# Mutating a minibinder against a Pseudomonas phage tail assembly chaperone

The target was a phage tail assembly chaperone from Pseudomonas, possibly a single domain of it.

Target sequence: MAIFTSKSSKTFFDSAIHNAIPEDALEITREQHAELFAGKSAGKVICWGADGMPYLAYPPKPTKAELEEQARVWRDGQLLVTDPLVARHRDEQEADGETTLTSEQYSQLQQYRKWLREWPQVESFPSDGQRPVAPSWLAELVE

Starting minibinder: GFKRNLYEALKEYAKTKDPKKRNAAKAILDGLEKGEVDDAAIFAMYIIEDMIKNPKTRKLGEKLKREAKEYFKSR

Co-folded model of the target and the binder:
Amino acid sequence: MAIFTSKSSKTFFDSAIHNAIPEDALEITREQHAELFAGKSAGKVICWGADGMPYLAYPPKPTKAELEEQARVWRDGQLLVTDPLVARHRDEQEADGETTLTSEQYSQLQQYRKWLREWPQVESFPSDGQRPVAPSWLAELVE
Amino acid sequence: GFKRNLYEALKEYAKTKDPKKRNAAKAILDGLEKGEVDDAAIFAMYIIEDMIKNPKTRKLGEKLKREAKEYFKSR
Repeated sequence: MAIFTSKSSKTFFDSAIHNAIPEDALEITREQHAELFAGKSAGKVICWGADGMPYLAYPPKPTKAELEEQARVWRDGQLLVTDPLVARHRDEQEADGETTLTSEQYSQLQQYRKWLREWPQVESFPSDGQRPVAPSWLAELVE
Repeated sequence: GFKRNLYEALKEYAKTKDPKKRNAAKAILDGLEKGEVDDAAIFAMYIIEDMIKNPKTRKLGEKLKREAKEYFKSR
């Protein structure tokens, strides 16, 4: 049983389970293959060098546009999951009874949502240093 | 099918006391869940061969090896 790598196919072969192995294939150890697979599972990418041997590399960094889109998707999700909390609080106030959120919690929620709405307008967007931080109690109320 | 059978066997194998084998099984399970079946199956041959060496798991290991061969013949 032997493991092979093929630059032309950008994959691996095992002589115990594959019928044909490419002409450019080079034998690697099981330890080498296991290291490559573990790195790939951890988010790295496998590249092949000029010598046909594989190595792990970091994936390319996202472009600014890609990071902006990811941040907008996250922001929109936060607005979506918090919409019912705002609506509930207003309904409870109109019913002139006890509210699920305290006045302070509601104020914090509205400040968080305002920050979410305005975040894409900040020059450093989508930097994590300016990413809105949810009130600590919010996770308990949103499932 | 081969993917399901491999997945179930690896779940049991991931309970092993050997941390290298446990981590390998978990990595293969992650690969299967992401749809990376071909790569995961090749890596799983370590575990399948280990299962064949153990009388308690030999039958299952031999079945999985046959299924892996058949899986790659159709590709």

All structures and effects on binding were computed from predicted models, not measured.

## Design 1: p.Ala27Val + p.Ile42Thr

In the prediction, this variant may well have bound more tightly than the starting design. On binder helix 2, Ala27 had rested against target Phe37, and the larger valine also reached Ser41, plausibly burying more surface. On helix 3, Ile42 had met target Phe12, His18 and His33; the smaller threonine traded His33 for Phe13.

Elsewhere, binder Asp30 gained a hydrogen bond to target Ser41, and binder Glu36 a salt bridge to target Lys40, while binder Ile28 and Lys34 lost contacts. Neither mutation could be credited separately, and both went forward as the current lead.

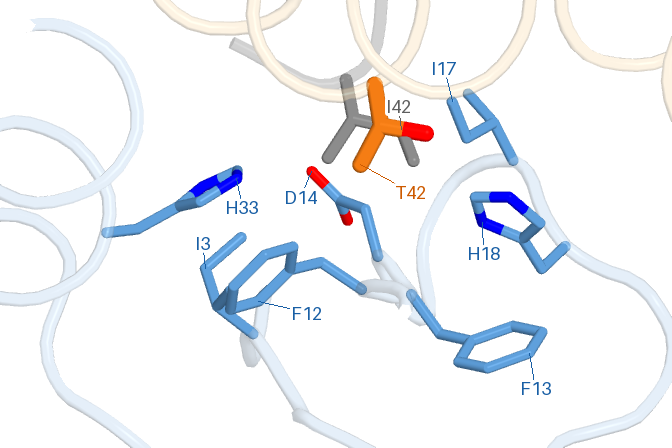
Close-up of p.Ile42Thr with target Phe12, Phe13, His18 and His33, showing the old side chain in gray, the new one in orange and target residues in blue. Each close-up shows one of several predicted models, with close polar atoms joined by dashes; the description keeps to bonds found in a majority of the models.

## Design 2: p.Glu36Leu + p.Phe43Lys + p.Glu49Asp

Swapped into the current lead, these mutations severely impaired predicted binding, and no reliable complex emerged. The binder's loop residue Glu36 had paired with target Lys40, which leucine cannot do. On helix 3, Glu49 had touched target Met1, and Phe43 had covered target His33, Ala34 and Phe37. A charged lysine probably suited that largely nonpolar patch poorly.

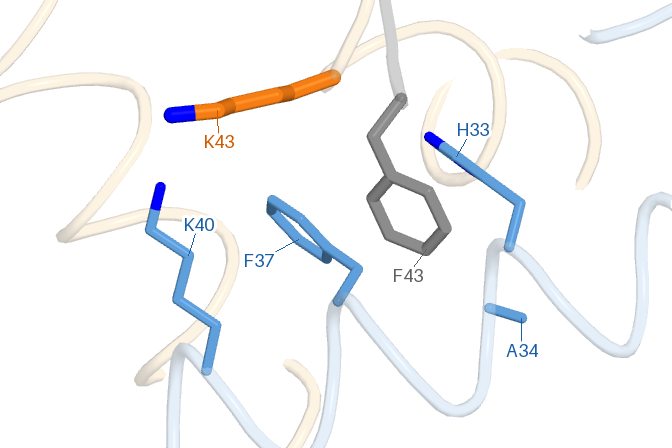
Close-up of p.Phe43Lys with target His33, Ala34, Phe37 and Lys40.

## Design 3: p.Tyr46Asp + p.Lys65Ala

According to the prediction, this pair made the binder far worse at holding the target, leaving its placement uncertain. Tyr46, on binder helix 3, had lain against target Arg30 and His33, hydrogen-bonding to the Arg30 backbone and to His33. Aspartate lacks both the ring and the reach. Binder Lys65, on helix 4, had only grazed target Ala16 and Ile17, so the tyrosine seemed the costlier loss.

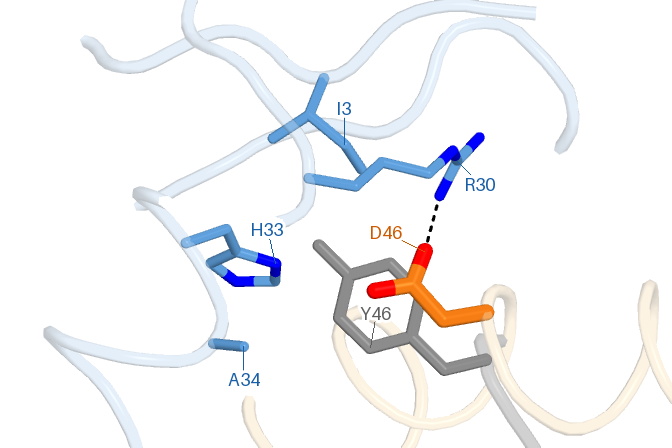
Close-up of p.Tyr46Asp with target Arg30, His33 and Ala34.

## Design 4: p.Glu49Ile + p.Ala68Val + p.Phe72Glu

As modelled, this variant may well have bound far less tightly than the current lead, and it found no dependable binding position. Binder Glu49 had touched target Met1. On helix 4, Ala68 and Phe72 had met the target loop at Ile17, with Phe72 also covering His18. Replacing that ring with a charge beside a hydrophobic isoleucine was a plausible cause.

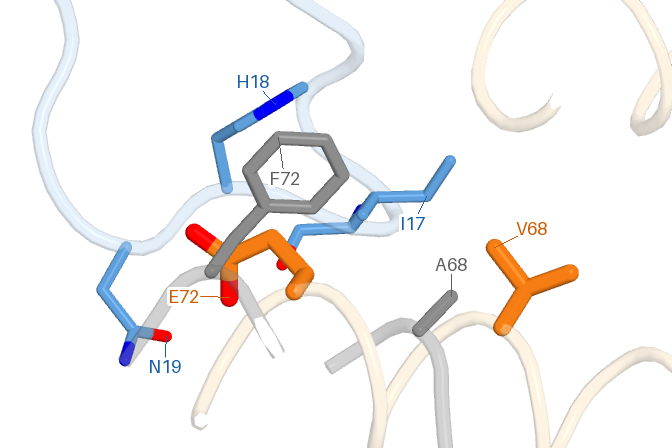
Close-up of p.Phe72Glu and p.Ala68Val with target Ile17, His18 and Asn19.

## Design 5: p.Lys65Leu + p.Lys69Phe + p.Phe72His

Introduced into the current lead, these helix 4 mutations sharply weakened predicted binding, and the model could not settle on a complex. All the original residues had faced target Ile17, Lys65 only lightly. Extra hydrophobic surface at binder positions 65 and 69 did not rescue the design, and histidine may have been too polar to replace Phe72.

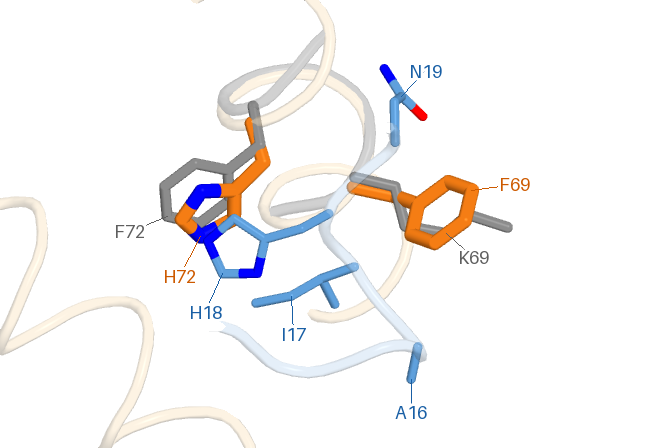
Close-up of p.Phe72His and p.Lys69Phe, laid onto the earlier design's pose, with target Ala16, Ile17 and His18.

## Design 6: p.Lys34Ile + p.Lys69Arg

By the computed result, this pair made the binder worse at holding the target. Binder Arg69 kept the lysine's contact with target Ile17 and added a hydrogen bond to the Ala16 backbone. Position 34, on helix 2, stayed marginal, brushing target Lys40 as well as Ser41. However, binder Val27 and Asp30 both lost hold of target Ser41, which may have outweighed the new bond.

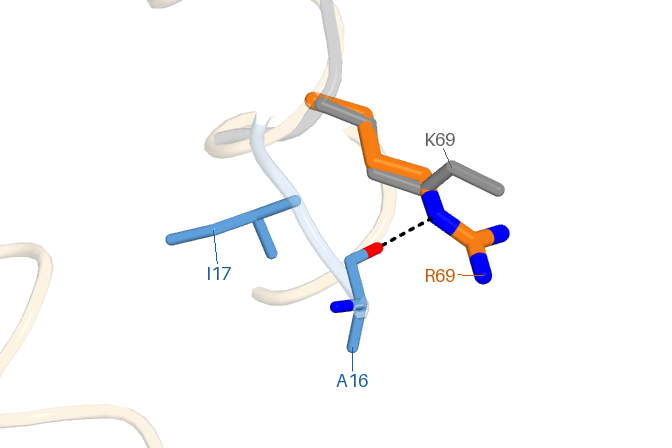
Close-up of p.Lys69Arg with target Ala16 and Ile17.

## Design 7: p.Asp30Ser + p.Met45Tyr + p.Glu49Asp

On the model's evidence, this variant may well have bound less tightly than the current lead. Binder Ser30 lost the aspartate's hydrogen bond to target Ser41, and the shortened Asp49 no longer reached target Met1. On helix 3, Met45 had nestled against target Ile17, whereas the more rigid tyrosine only skimmed Asp14. Helix 2 gained contacts with target Phe37 and Lys40, apparently too little compensation.

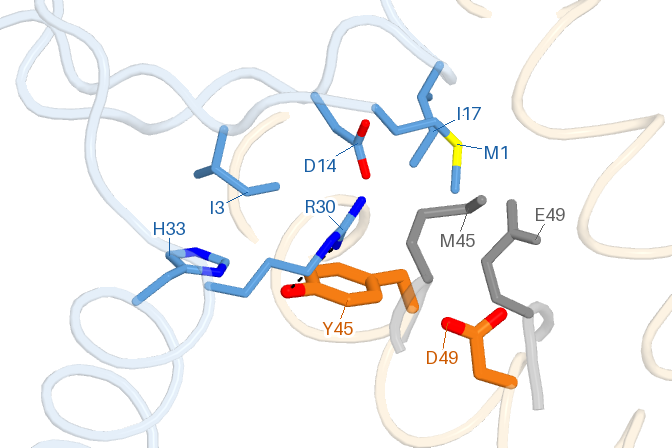
Close-up of p.Met45Tyr and p.Glu49Asp with target Met1, Asp14, Ile17 and Arg30.

## Design 8: p.Gly31Ala + p.Asp39Glu + p.Arg58Lys

Swapped into the current lead, these mutations greatly boosted predicted binding. On binder helix 3, Glu39 kept the aspartate's salt bridge to target Lys40 and hydrogen-bonded to target Thr11, now through its own backbone. Positions 31 and 58 made no lasting target contact before or after, although alanine generally stabilizes a helix better than glycine and may have steadied helix 2.

The binder also shifted. Its Asn23, Ala24 and Val27 gained contacts with target Ser41, Phe37 and Lys40, respectively, while its Asp30 hydrogen bond, Glu36 salt bridge and Thr42 contact with target His18 disappeared. The new seating may have explained the gain, but no mutation was isolated. All three went forward as the current lead.

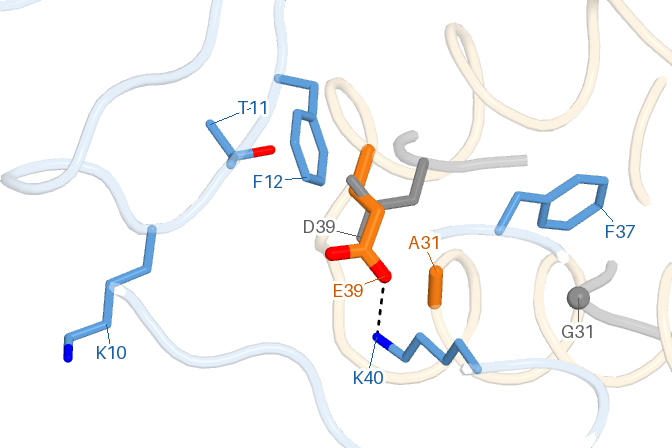
Close-up of p.Asp39Glu and p.Gly31Ala with target Thr11, Phe37 and Lys40.

## Design 9: p.Asn23Ser + p.Phe43Asn + p.Glu49Asp

According to the prediction, these mutations made the binder much worse at holding the target, with no trustworthy arrangement. In the current lead, Asn23 touched target Ser41, Phe43 sat among target Phe12, His33 and Phe37, and Glu49 formed a salt bridge with target Arg30. Each replacement was smaller, and polar asparagine probably left the aromatic cluster poorly filled.

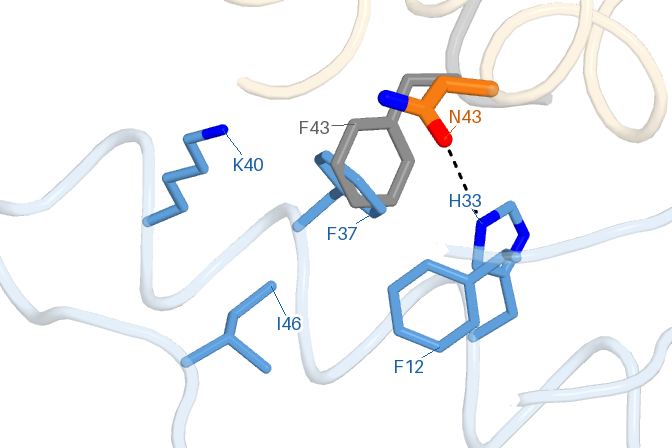
Close-up of p.Phe43Asn with target Phe12, His33 and Phe37.

## Design 10: p.Ala68Ile + p.Phe72Gln

In the prediction, this variant may well have bound less tightly than the current lead. Binder Ile68 pressed against target Ile17, which alanine had scarcely reached, but binder Lys69 lost its contact there. Gln72 still met target Ile17 and His18, perhaps burying them less effectively than the phenylalanine ring had.

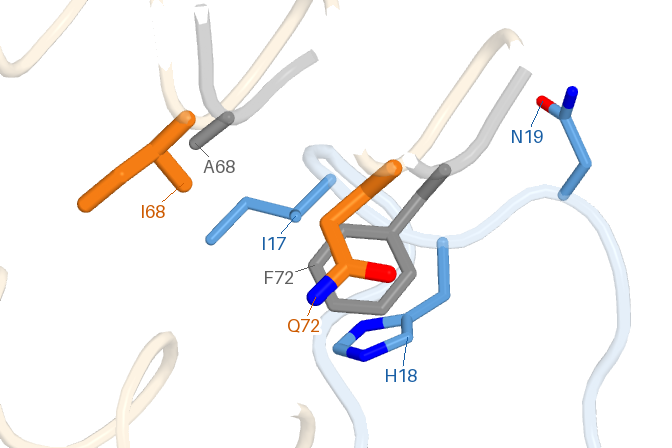
Close-up of p.Phe72Gln and p.Ala68Ile with target Ile17 and His18.

## Design 11: p.Ala24Ile + p.Ala68Tyr

Placed in the current lead, this pair badly impaired predicted binding and left the docking unresolved. Binder Ala24 had sat against target Phe37, and binder Ala68 just within reach of target Ile17. Either bulkier side chain may have crowded the interface or disturbed the binder's own helices.

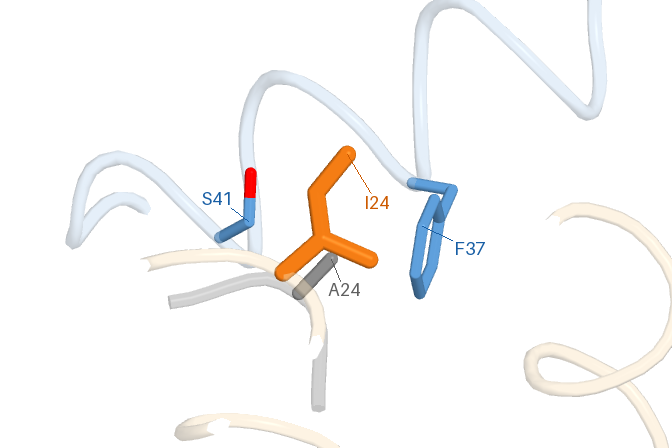
Close-up of p.Ala24Ile with target Phe37 and Ser41.

## Design 12: p.Glu39Leu + p.Ala41Arg

By the model's estimate, this pair made the binder far worse at holding the target. Binder Leu39 kept the backbone hydrogen bond to target Thr11 and touched Phe12, but gave up the Lys40 salt bridge, a likely cost. Binder position 41, on helix 3, merely traded slight contact with target Ile17 for His18. Binder Tyr46 also lost its hydrogen bond to the target Arg30 backbone.

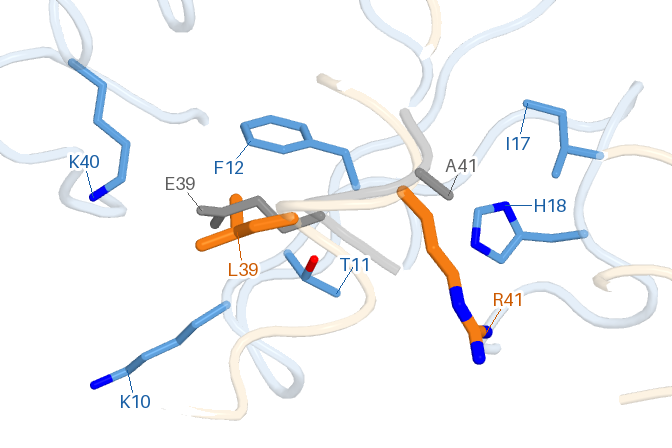
Close-up of p.Glu39Leu and p.Ala41Arg with target Thr11, Phe12, His18 and Lys40.

## Design 13: p.Glu39Leu + p.Tyr46Gln

As computed, this variant may well have bound far less tightly than the current lead. Binder Leu39 met target Phe12 but lost both the Thr11 and Lys40 interactions. Binder Tyr46 had spanned target Arg30, His33, Ala34 and Phe37, combining ring contacts with hydrogen bonds. Glutamine only brushed Arg30 and Phe37, suggesting that polarity alone was insufficient. The salt bridge from binder Glu49 vanished too.

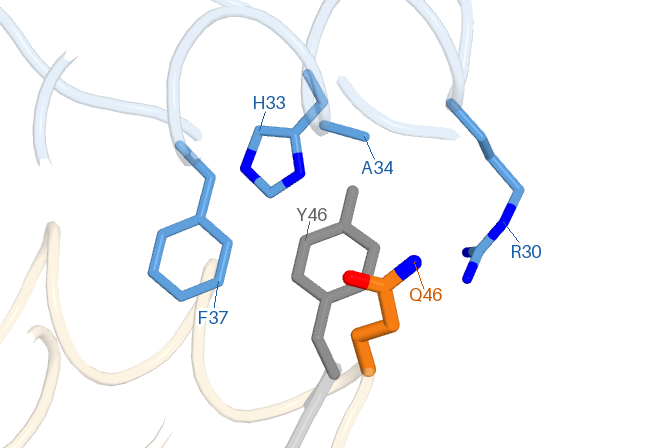
Close-up of p.Tyr46Gln with target Arg30, His33, Ala34 and Phe37.

## Design 14: p.Thr42Leu + p.Tyr46Ile

Swapped into the current lead, this pair drastically reduced predicted binding, and no credible complex remained. Binder Thr42 had touched target Phe12 and Phe13 while hydrogen-bonding to His33, a partner it shared with binder Tyr46. Both replacements lacked hydroxyl groups, so hydrophobic bulk alone probably could not satisfy this partly polar site.

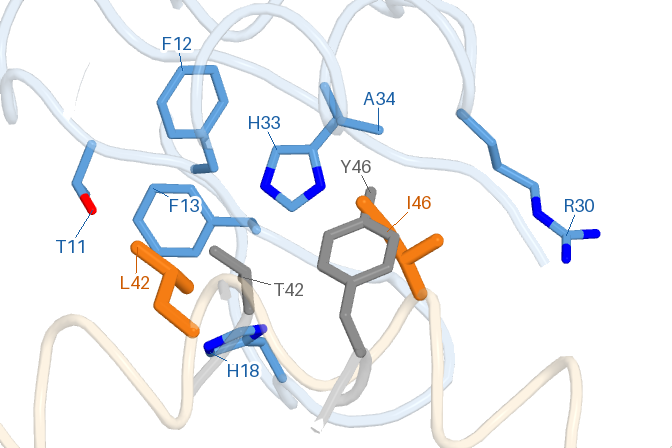
Close-up of p.Tyr46Ile and p.Thr42Leu with target Phe12, Phe13, Arg30 and His33.

## Design 15: p.Ile28Gln + p.Phe72Met

According to the prediction, this pair made the binder much worse at holding the target, with no well-defined orientation. Ile28, on binder helix 2, had leaned on target Phe37, a poor partner for polar glutamine. Methionine kept binder position 72 hydrophobic but may have lacked the flat face that had covered target Ile17 and His18.

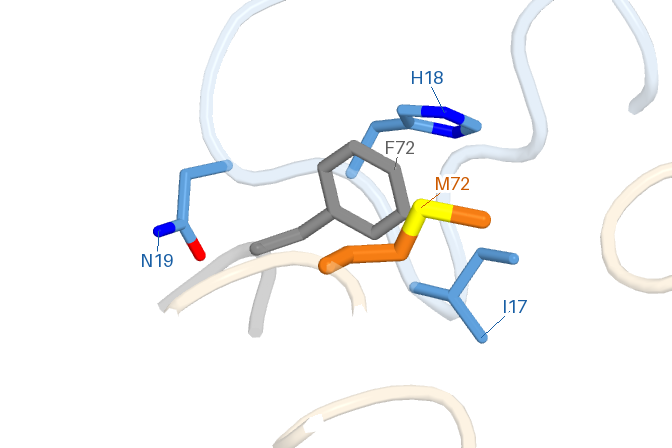
Close-up of p.Phe72Met with target Ile17 and His18.

## Design 16: p.Glu39Leu + p.Phe43Tyr

On the computed evidence, this variant may well have bound far less tightly than the current lead. Binder Leu39 again gained target Phe12 at the expense of the Lys40 salt bridge. Binder Tyr43 kept target His33 and Phe37 but lost Phe12, perhaps because its added hydroxyl fitted poorly among the rings.

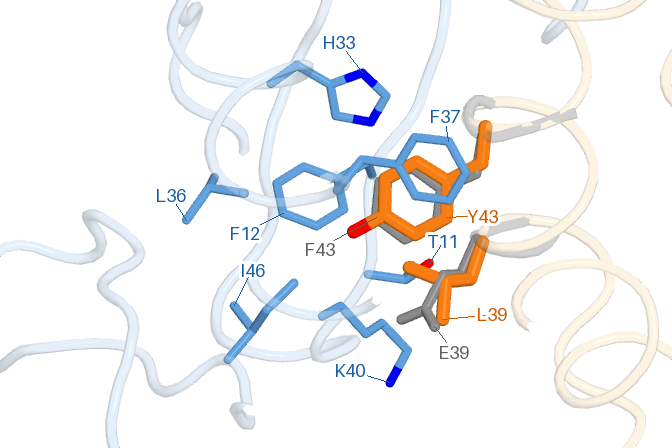
Close-up of p.Phe43Tyr and p.Glu39Leu with target Phe12, His33, Phe37 and Lys40.

## Design 17: p.Asp38Gln + p.Phe43Tyr + p.Glu49Tyr

Added to the current lead, these mutations strongly impaired predicted binding. On binder helix 3, Asp38 had touched target Phe13 and hydrogen-bonded to His18. Glutamine lost Phe13 but kept the His18 bond and added others to Thr11 and the Phe12 backbone. These apparently did not offset the losses: binder Tyr43 again missed target Phe12, binder Tyr49 forfeited the Arg30 salt bridge, and binder Glu39 released target Thr11.

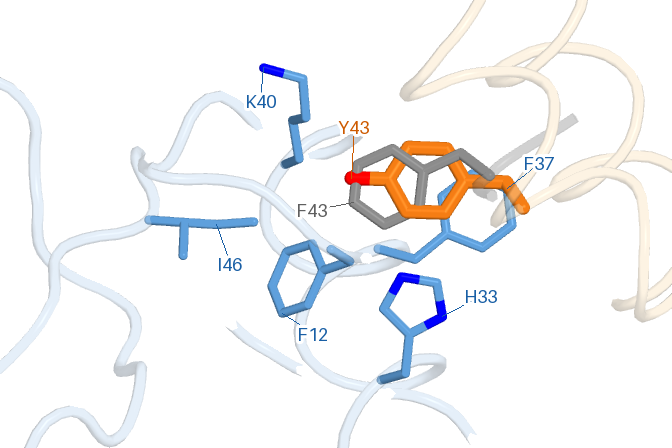
Close-up of p.Phe43Tyr with target Phe12, His33 and Phe37.

## Design 18: p.Glu39Tyr + p.Tyr46Phe + p.Phe72Gln

In the model, these mutations made the binder far worse at holding the target, and its position became unreliable. Binder Tyr39 had no charge to pair with target Lys40, and binder Phe46 no hydroxyl for hydrogen bonding. Since p.Phe72Gln had still allowed a complex in design 10, the other mutations probably contributed.

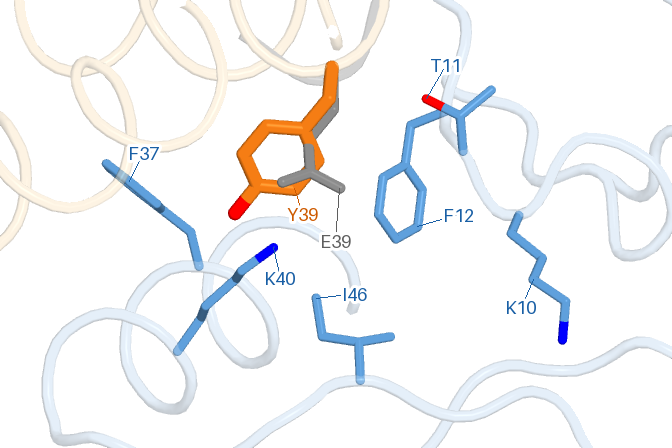
Close-up of p.Glu39Tyr, laid onto the earlier design's pose, with target Thr11, Phe12 and Lys40.

## Design 19: p.Ala24Met + p.Asp38His

As predicted, this variant may well have bound far less tightly than the current lead. Binder Met24 still touched target Phe37. Binder His38 still lay against target Phe13 and His18 but lost the aspartate's hydrogen bond to His18. That modest change did not fully explain so large a drop.

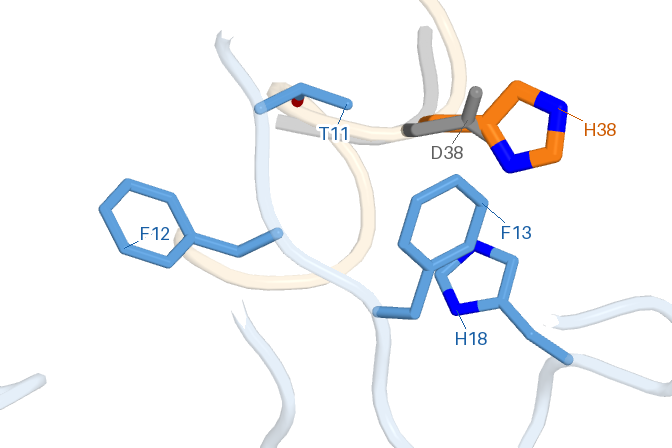
Close-up of p.Asp38His with target Phe13 and His18.

## What this target wants from a binder

Design 8 was the best overall, with a confidently modelled interface and much stronger predicted binding than the start. It carried p.Ala27Val + p.Gly31Ala + p.Asp39Glu + p.Ile42Thr + p.Arg58Lys.

Final sequence: GFKRNLYEALKEYAKTKDPKKRNAAKVILDALEKGEVDEAATFAMYIIEDMIKNPKTKKLGEKLKREAKEYFKSR

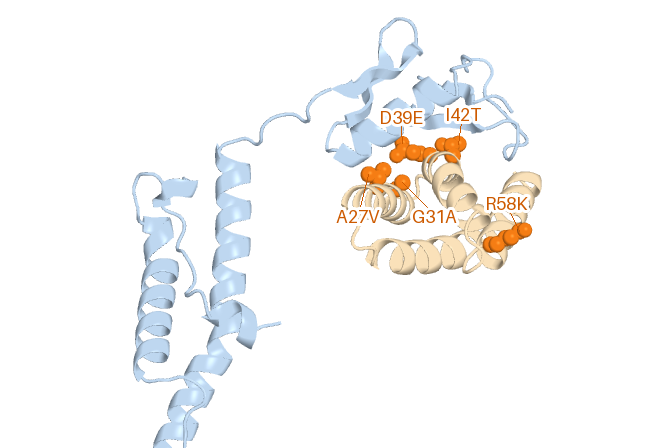
The final complex, with the target in pale blue, the binder in pale orange and side chains that differ from the start as orange spheres.

Because mutations always came in groups, preferences at single positions remained inferences. The predictions favored a central binder helix with Phe43 among target Phe12, His33 and Phe37, and with Thr42 and Tyr46 offering both close contact and hydrogen bonds around target His33. Around these, they favored acidic binder residues: Asp38 for target His18, Glu39 for target Lys40 and Glu49 for target Arg30.

On the flanks, they favored small Ala24 and aliphatic Val27 and Ile28 against target Phe37, and Met45, the Lys69 side chain and aromatic Phe72 against target Ile17. They disfavored replacing the binder's aromatic residues at 43, 46 or 72, even conservatively, trading its salt bridges for hydrophobic contact, and enlarging its alanines at 24 or 68.